The target is a lipoyl-binding domain-containing protein from Actinomycetes.

Target sequence: MVEVLFPMMTGDPQDQGVLTLWLVPDGDAVRPYQVLAEVTIDKFDAEINAPAAGVLTWHVQEGDEVAQGAVIATIA

Starting antibody Fv, with heavy (H:) and light (L:) chains each numbered sequentially: VH: QVQLVESGGGVVQPGRSLRLSCAASGFTFSSYYMHWVRQAPGKGLEWVAVIDDDGSLTYYTDSVKGRFTISRDNSKNTLYLQMNTLRAEDTAVYYCARHNYDEDEQPFYGMDVWGKGTTVTVSS VL: DIQMTQSPSSLSASVGDRVTITCRASQSVGTSLNWYQQKPGKAPKLLIYAASSLQSGVPSRFSGSGSGTDFTLTISSLQPEDFATYYCQQDWQIPLTFGGGTKVEIK

Modelled complex:
Amino acid sequence: MVEVLFPMMTGDPQDQGVLTLWLVPDGDAVRPYQVLAEVTIDKFDAEINAPAAGVLTWHVQEGDEVAQGAVIATIA
Amino acid sequence: QVQLVESGGGVVQPGRSLRLSCAASGFTFSSYYMHWVRQAPGKGLEWVAVIDDDGSLTYYTDSVKGRFTISRDNSKNTLYLQMNTLRAEDTAVYYCARHNYDEDEQPFYGMDVWGKGTTVTVSS
Amino acid sequence: DIQMTQSPSSLSASVGDRVTITCRASQSVGTSLNWYQQKPGKAPKLLIYAASSLQSGVPSRFSGSGSGTDFTLTISSLQPEDFATYYCQQDWQIPLTFGGGTKVEIK
């Protein structure tokens, strides 16, 4: 089981971001480096790529505020 | 044996194009992610691009995005890098590398096979 | 982007010495951290993958440890053929990134 984390994007780990869009449905199979989601924090946007192959399980919903380094999904 | 051989390097002027090839043998090429990694003279390694096993996913380092295109022909066991609008900072030895993953075990197993490299020199 | 910081940038050591090279990621990469050896004029050679797994054909004097942000490559007893430059590299997140390298030289 591999944890997908909200990336560290700012110098203050207390800053929270938002998961803005899931590009892969909850429960779908993913491949390494497939784009899973879009996130934003402060003035930075990022795409989240799968670190591994497997079945994606969402741990957060679109629009949720998420701490940097928090688990946003698992792949298994 | 498992082998990767790059070709297509040379000396070109800025703004010109080159196409690099990487011939794979000794393994099931269509099962692996492939990368280009470059090394400027006297410098460290810099990742350039990746392509997945069937060519549906490609990603690039920012400095080459829009200028370079990674591609593969699995029927010929060959990886390509089309390099357009070459700049002096693209001067490097270019390596192709196999990136192993096991769909049953994660994470990736690193870049376990490398070619010998092909040299690209961009100079006026 | 995940920055990989290697330390030291170079070191001098004698045959038989225990050598330790460190690699720090700017954010967690889990265990998706690889180590490569490169000799002058040659392609890199994979030594360690997944932070601590020894690649086939690599001598057991090489070992890797760590997870998250802090990783270590250790050579338990340096041999003449180990004088080379060593790179760490994360394959957790696009873009893939390498450390700046650590040159190991004979004392």
């Amino acid at each position: 089981m591999v944890e997908v984390l909200f990336p560290m994007m700012t110098g203050d780990p207390q800053d929270q971001g938002v998961l803005t869009l899931w590009l892969v449905p909850d429960g779908d199979a993913v491949r390494p480096y497939q784009v899973l989601a879009e996130v934003t924090i402060d003035k930075f946007d990022a795409e989240i790529n799968a670190p591994a192959a497997g079945v994606l399980t969402w741990h957060v919903q679109e629009g949720d505020e998420v701490a940097q380094g928090a688990v946003i999904a698992t792949i298994a | 044996q498992v082998q990767l051989v790059e070709s297509g390097g040379g000396v070109v002027q800025p703004g010109r194009s080159l196409r690099l090839s990487c011939a794979a043998s000794g393994f099931t090429f269509s099962s692996y992610y492939m990368h280009w990694v470059r090394q400027a003279p006297g410098k460290g390694l810099e990742w350039v691009a990746v392509i997945d096993d069937d060519g549906s996913l490609t990603y690039y380092t920012d400095s080459v995005k829009g200028r370079f295109t990674i591609s593969r022909d699995n029927s010929k066991n060959t990886l390509y890098l089309q390099m357009n609008t070459l700049r002096a900072e693209d001067t490097a030895v270019y390596y192709c590398a196999r990136h192993n993953y096991d769909e049953d075990e994660q994470p990736f197993y690193g870049m376990d096979v490398w070619g010998k490299g092909t040299t690209v020199t961009v100079s006026s | 982007d995940i920055q990989m910081t290697q330390s030291p940038s170079s070191l001098s050591a004698s045959v038989g010495d225990r050598v330790t090279i460190t690699c720090r990621a700017s954010q967690s990469v889990g265990t998706s951290l690889n180590w490569y050896q490169q000799k002058p004029g040659k392609a890199p050679k994979l030594l360690i993958y997944a932070a601590s797994s020894l690649q086939s054909g690599v001598p057991s004097r090489f070992s890797g440890s760590g997870s998250g942000t802090d990783f270590t490559l250790t050579i338990s007893s340096l041999q003449p053929e180990d004088f080379a430059t060593y790179y760490c590299q994360q394959d957790w997140q696009i873009p893939l990134t390498f450390g700046g390298g650590t040159k190991v030289e004979i004392k």

Every structure and binding outcome here comes from computation, not measurement.

## Mutant 1: H:Asp52 and L:Ile94

Glutamate in place of H:Asp52 and tyrosine in place of L:Ile94 produce looser predicted binding than the starting design, which remains the reference. H:Asp52 forms a salt bridge with target Arg31, and L:Ile94 rests against target Tyr33 and Asn49. Both replacements are larger and may crowd these sites, but the mutant cannot be placed reliably, so its contacts are unknown.

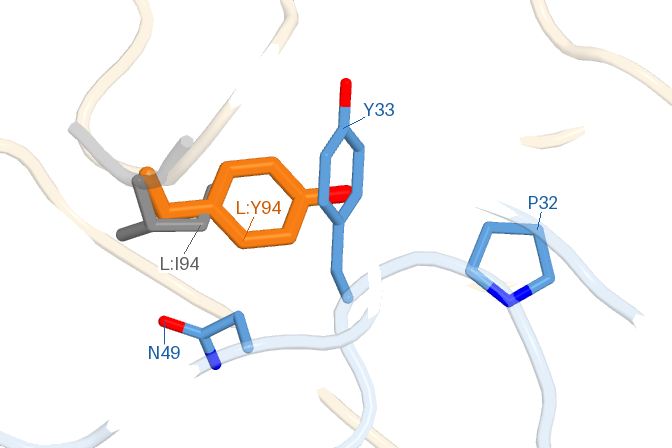
Tyrosine (orange) in place of L:Ile94 (gray), overlaid on the reference pose, with target Pro32, Tyr33 and Asn49 in blue. In every panel, a dashed line is a polar contact in that particular model; the text goes by what most predictions agree on, which may be fewer bonds.

## Mutant 2: H:His99 and H:Tyr101

With tyrosine in place of H:His99 and alanine in place of H:Tyr101, recognition of the target is expected to deteriorate. In the reference, H:His99 lies against target Tyr33 and H:Tyr101 against target Pro32. No dependable pose emerges for the mutant, so crowding by the tyrosine and lost packing at the alanine are only possibilities. Neither edit is kept.

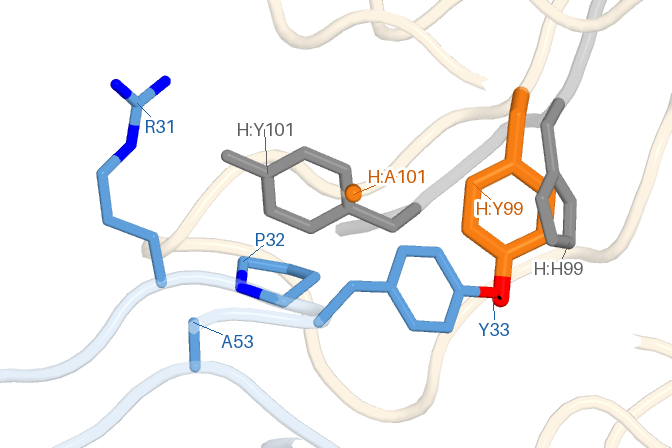
Tyrosine in place of H:His99 and alanine in place of H:Tyr101, with target Arg31, Pro32, Tyr33 and Ala53.

## Mutant 3: H:Tyr33 and H:Tyr59

By the model's reckoning, the mutant with arginine in place of H:Tyr33 and phenylalanine in place of H:Tyr59 is a weaker binder than the reference. Both original rings touch target Tyr33, and they hydrogen-bond to the backbone of target Pro32 and Tyr33, respectively. Arginine brings positive charge near target Arg31, and phenylalanine lacks a hydroxyl. Either could matter, but the new pose is uncertain. The reference stands.

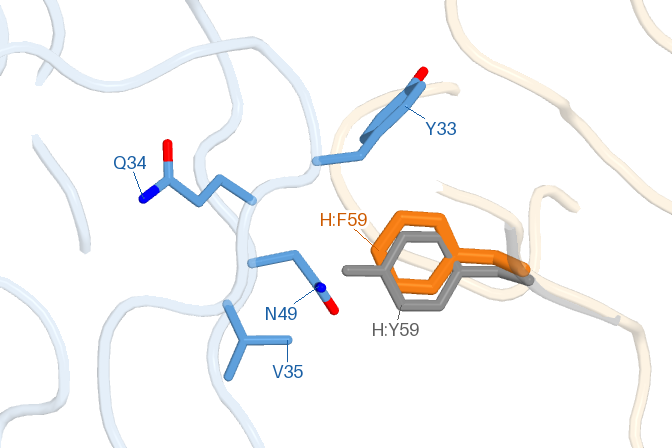
Phenylalanine in place of H:Tyr59, overlaid on the reference pose, with target Tyr33, Gln34, Val35 and Asn49.

## Mutant 4: L:Trp92

Tyrosine in place of L:Trp92 greatly helps computed binding. The tryptophan lies against target Val2 and Pro51. Tyrosine keeps the Pro51 contact and adds hydrogen bonds to the backbone of target Glu3 and Leu5, probably because its hydroxyl can both donate and accept along this strand. That appears to outweigh losing the Val2 contact and the hold of H:Gln106 on target Ala52 and the Ala53 backbone. This mutant becomes the reference.

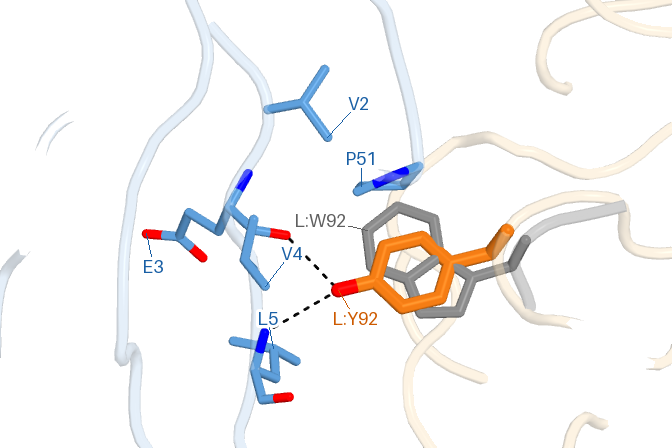
Tyrosine in place of L:Trp92, with target Val2 through Leu5 and Pro51.

## Mutant 5: H:Tyr109 and L:Asp91

As I read the prediction, phenylalanine in place of H:Tyr109 with glutamate in place of L:Asp91 is essentially a non-event for binding. H:Tyr109 only grazes target Val2, so little is lost when phenylalanine makes no lasting contact. L:Asp91 hydrogen-bonds to target Tyr33 through its own backbone, and glutamate does the same, which may explain the tolerance. Neither edit is carried forward.

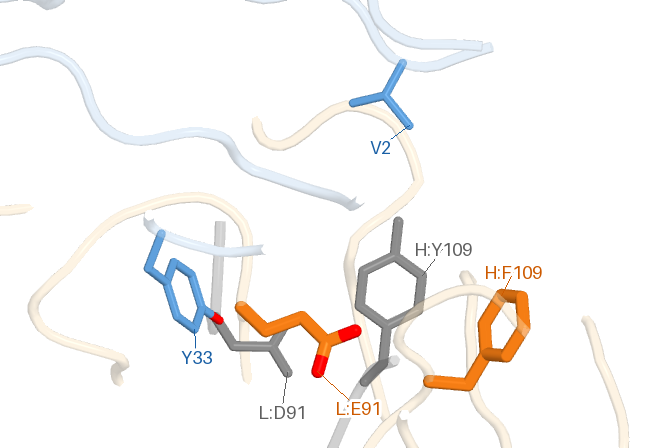
Glutamate in place of L:Asp91 and phenylalanine in place of H:Tyr109, with target Val2 and Tyr33.

## Mutant 6: L:Gln27 and L:Leu96

Glycine in place of L:Gln27 with phenylalanine in place of L:Leu96 severely impairs modelled binding. The glutamine touches target Met8 and hydrogen-bonds to its backbone, while glycine does neither. Phenylalanine still meets target Tyr33, as leucine does, but the pose shifts and H:Phe108 loses target Pro32. The missing anchor, the bulkier ring or both could be responsible. The reference is unchanged.

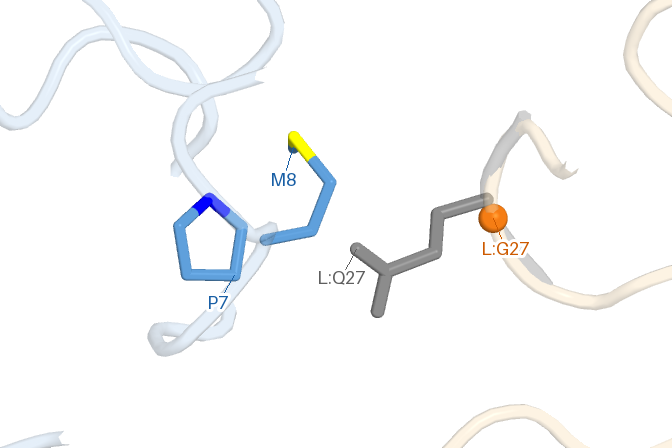
Glycine in place of L:Gln27, with target Pro7 and Met8.

## Mutant 7: H:Pro107 and L:Ile94

Tyrosine in place of H:Pro107 and valine in place of L:Ile94 produce tighter predicted binding than the reference. Neither residue at H:107 holds a contact with the target. L:Ile94 touches only target Tyr33 in the current reference, whereas valine also meets Asn49. The smaller side chain may fit better, or removing proline may relax the heavy-chain loop, but the effects cannot be separated. Both edits enter the reference.

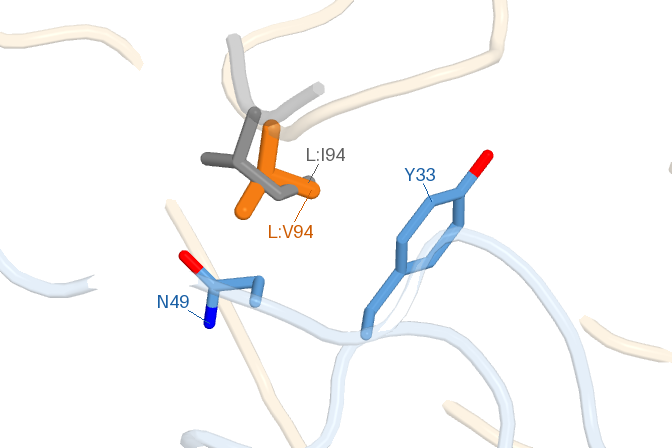
Valine in place of L:Ile94, with target Tyr33 and Asn49.

## Mutant 8: H:Tyr33 and H:Phe108

Should methionine go in place of H:Tyr33 and leucine in place of H:Phe108, recognition is predicted to deteriorate. Methionine stays against target Tyr33 but gives up the tyrosine's packing and backbone hydrogen bond at target Pro32. Leucine touches both residues, as phenylalanine does, though perhaps less fully. A new bond between the backbones of H:Gln106 and target Ala53 apparently fails to compensate. Both edits are dropped.

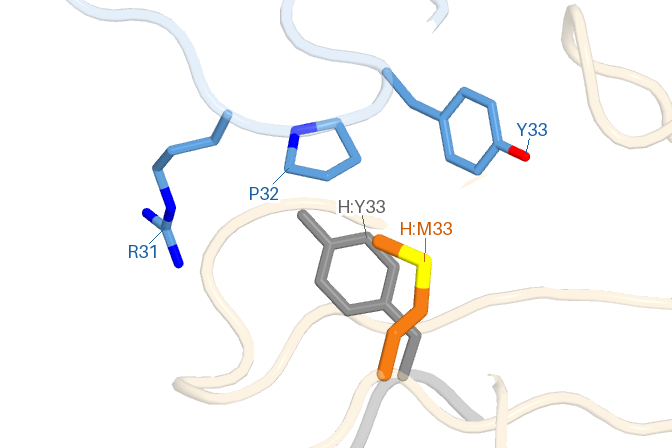
Methionine in place of H:Tyr33, with target Arg31, Pro32 and Tyr33.

## Mutant 9: H:His99 and L:Val94

The model rates the mutant with glutamate in place of H:His99 and isoleucine in place of L:Val94 a far weaker binder than the reference. Histidine sits against target Tyr33, which glutamate hardly reaches. Isoleucine keeps valine's contacts with target Tyr33 and Asn49. Trading a ring for a possibly buried charge seems the likelier cause, although the isoleucine also undoes part of mutant 7. The reference stands.

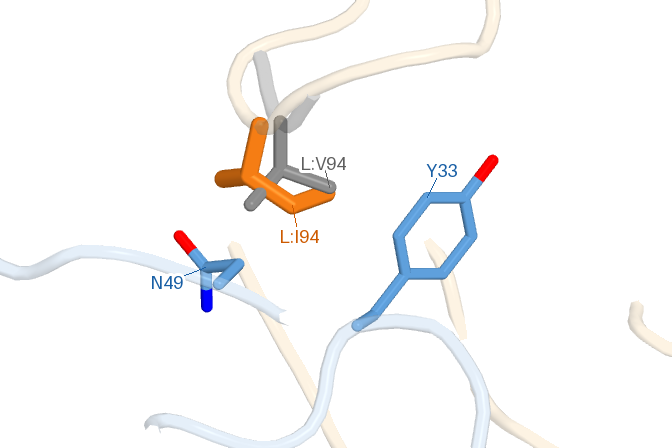
Isoleucine in place of L:Val94, with target Tyr33 and Asn49.

## Mutant 10: H:Asp53 and L:Ser28

Asparagine in place of H:Asp53, evaluated with threonine in place of L:Ser28, badly hurts computed binding. The aspartate forms a salt bridge with target Arg31, while the similarly shaped but neutral asparagine makes no persistent contact. Threonine settles against target Leu5, which serine only brushes. The lost charge pairing probably outweighs that added packing. Neither edit is kept.

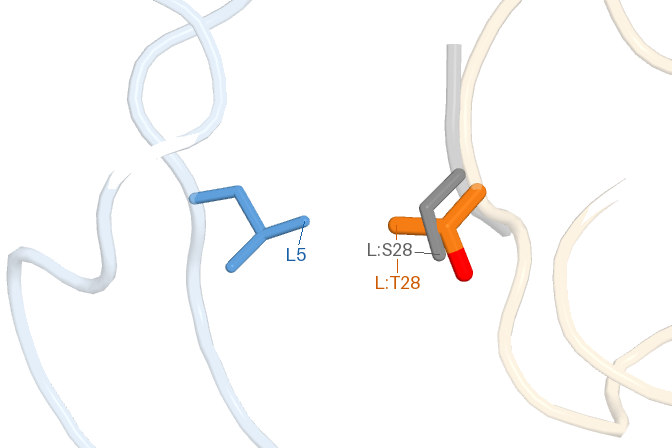
Threonine in place of L:Ser28, with target Leu5.

## Mutant 11: L:Tyr92 and L:Val94

I read phenylalanine in place of L:Tyr92 with leucine in place of L:Val94 as a large loss for predicted binding. Phenylalanine retains the contact with target Pro51 but has no hydroxyl for the backbone of target Glu3 and Leu5. Leucine, like valine, meets target Tyr33 and Asn49. The missing hydrogen bonds are the clearest explanation, though leucine's bulk may contribute. The reference is retained.

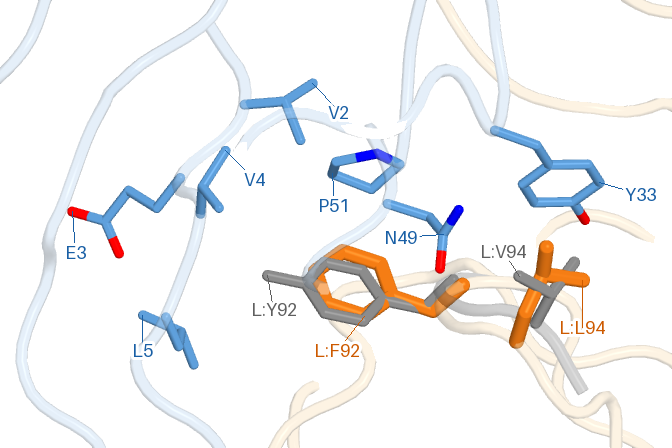
Phenylalanine in place of L:Tyr92 and leucine in place of L:Val94, with target Glu3, Leu5, Tyr33, Asn49 and Pro51.

## Mutant 12: H:Asp53 and H:Gln106

Glutamate in place of H:Asp53 with leucine in place of H:Gln106 leaves modelled binding about where it is. Glutamate preserves the salt bridge to target Arg31, which, taken with mutant 10, suggests that charge matters more than length here. Leucine exchanges glutamine's hydrogen bond to the backbone of target Ala53 for packing against that residue. The edits are not adopted.

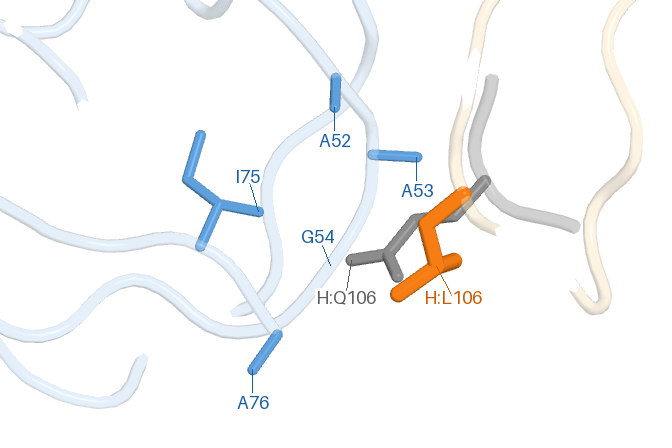
Leucine in place of H:Gln106, with target Ala52, Ala53 and Gly54.

## Mutant 13: H:Tyr59

Tryptophan in place of H:Tyr59 produces much looser predicted binding than the reference. Here the tyrosine lies against target Tyr33 and hydrogen-bonds to its backbone and to target Asn49. Tryptophan keeps only the packing, and L:Val94 also loses touch with Asn49. An aromatic surface alone seems insufficient at a site where a hydroxyl can reach polar partners. The tyrosine stays.

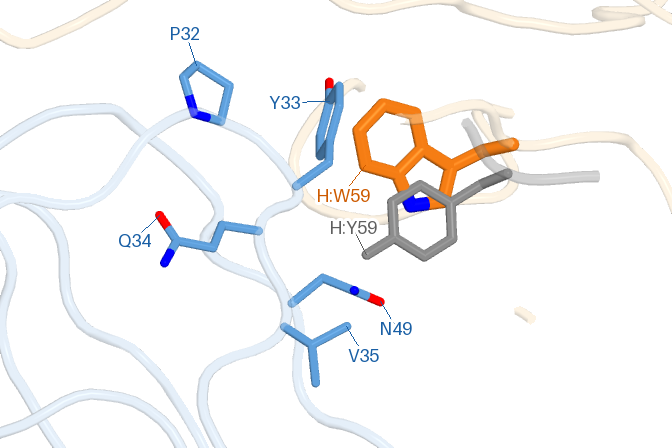
Tryptophan in place of H:Tyr59, with target Pro32 through Val35 and Asn49.

## Mutant 14: H:Tyr107 and L:Ser32

With leucine in place of H:Tyr107 and phenylalanine in place of L:Ser32, recognition is expected to improve. Neither original residue engages the target consistently, nor does the leucine. Phenylalanine reaches target Val2 and Pro51, the nonpolar patch that L:Trp92 covers in the starting design. Covering it while keeping the L:Tyr92 hydrogen bonds plausibly explains the gain, though an indirect effect at H:107 is possible. This mutant becomes the reference.

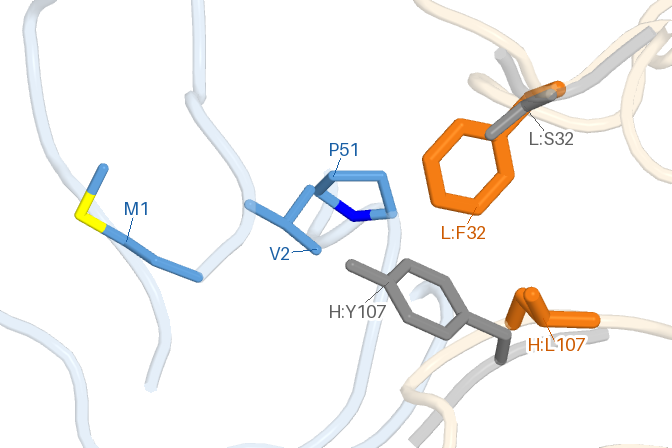
Phenylalanine in place of L:Ser32 and leucine in place of H:Tyr107, with target Met1, Val2 and Pro51.

## Mutant 15: L:Tyr92

By the model's reckoning, tryptophan in place of L:Tyr92 makes a far weaker binder than the reference. Tryptophan contacts target Val2 and Pro51, but the hydrogen bonds to the backbone of target Glu3 and Leu5 disappear, as does the bond from H:Tyr59 to target Asn49. This single edit reverses mutant 4 and supports the inference that the hydroxyl is worth more than a larger ring. The tyrosine is kept.

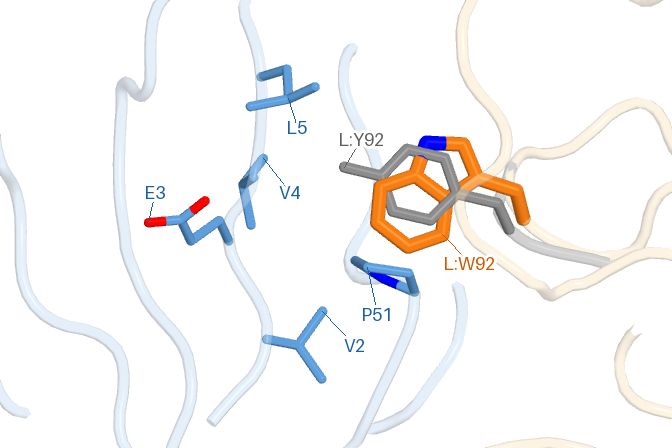
Tryptophan in place of L:Tyr92, with target Val2 through Leu5 and Pro51.

## The best design and what the target wants

Mutant 14 is the best overall, with a confidently modelled interface and far better predicted binding than the start. It carries leucine in place of H:Pro107, phenylalanine in place of L:Ser32, tyrosine in place of L:Trp92 and valine in place of L:Ile94.

Final sequence: VH: QVQLVESGGGVVQPGRSLRLSCAASGFTFSSYYMHWVRQAPGKGLEWVAVIDDDGSLTYYTDSVKGRFTISRDNSKNTLYLQMNTLRAEDTAVYYCARHNYDEDEQLFYGMDVWGKGTTVTVSS VL: DIQMTQSPSSLSASVGDRVTITCRASQSVGTFLNWYQQKPGKAPKLLIYAASSLQSGVPSRFSGSGSGTDFTLTISSLQPEDFATYYCQQDYQVPLTFGGGTKVEIK

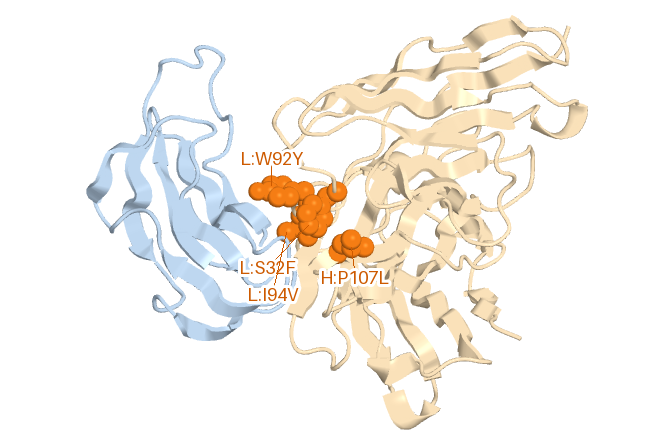
The whole final complex, with the target pale blue, the binder pale orange and side chains that differ from the start as orange spheres.

The predictions favor surrounding target Pro32 and Tyr33 with rings at H:33, H:99 and H:108 and aliphatic side chains at L:94 and L:96. Beside this core, they favor acidic residues facing target Arg31: aspartate at H:52, and aspartate or glutamate at H:53.

The clearest preferences, each isolated by a single edit, are for tyrosine at L:92, bonding to the backbone of target Glu3 and Leu5, and at H:59, bonding to target Asn49. Paired edits suggest phenylalanine at L:32 to cover target Val2 and Pro51, and glutamine at L:27 to reach the backbone of target Met8.

The predictions argue against tryptophan or phenylalanine at L:92 and H:59. Less certainly, because the edits come in pairs, they also disfavor neutralizing H:53, putting charged side chains at H:33 or H:99, removing the side chain at L:27, and enlarging L:94 or L:96.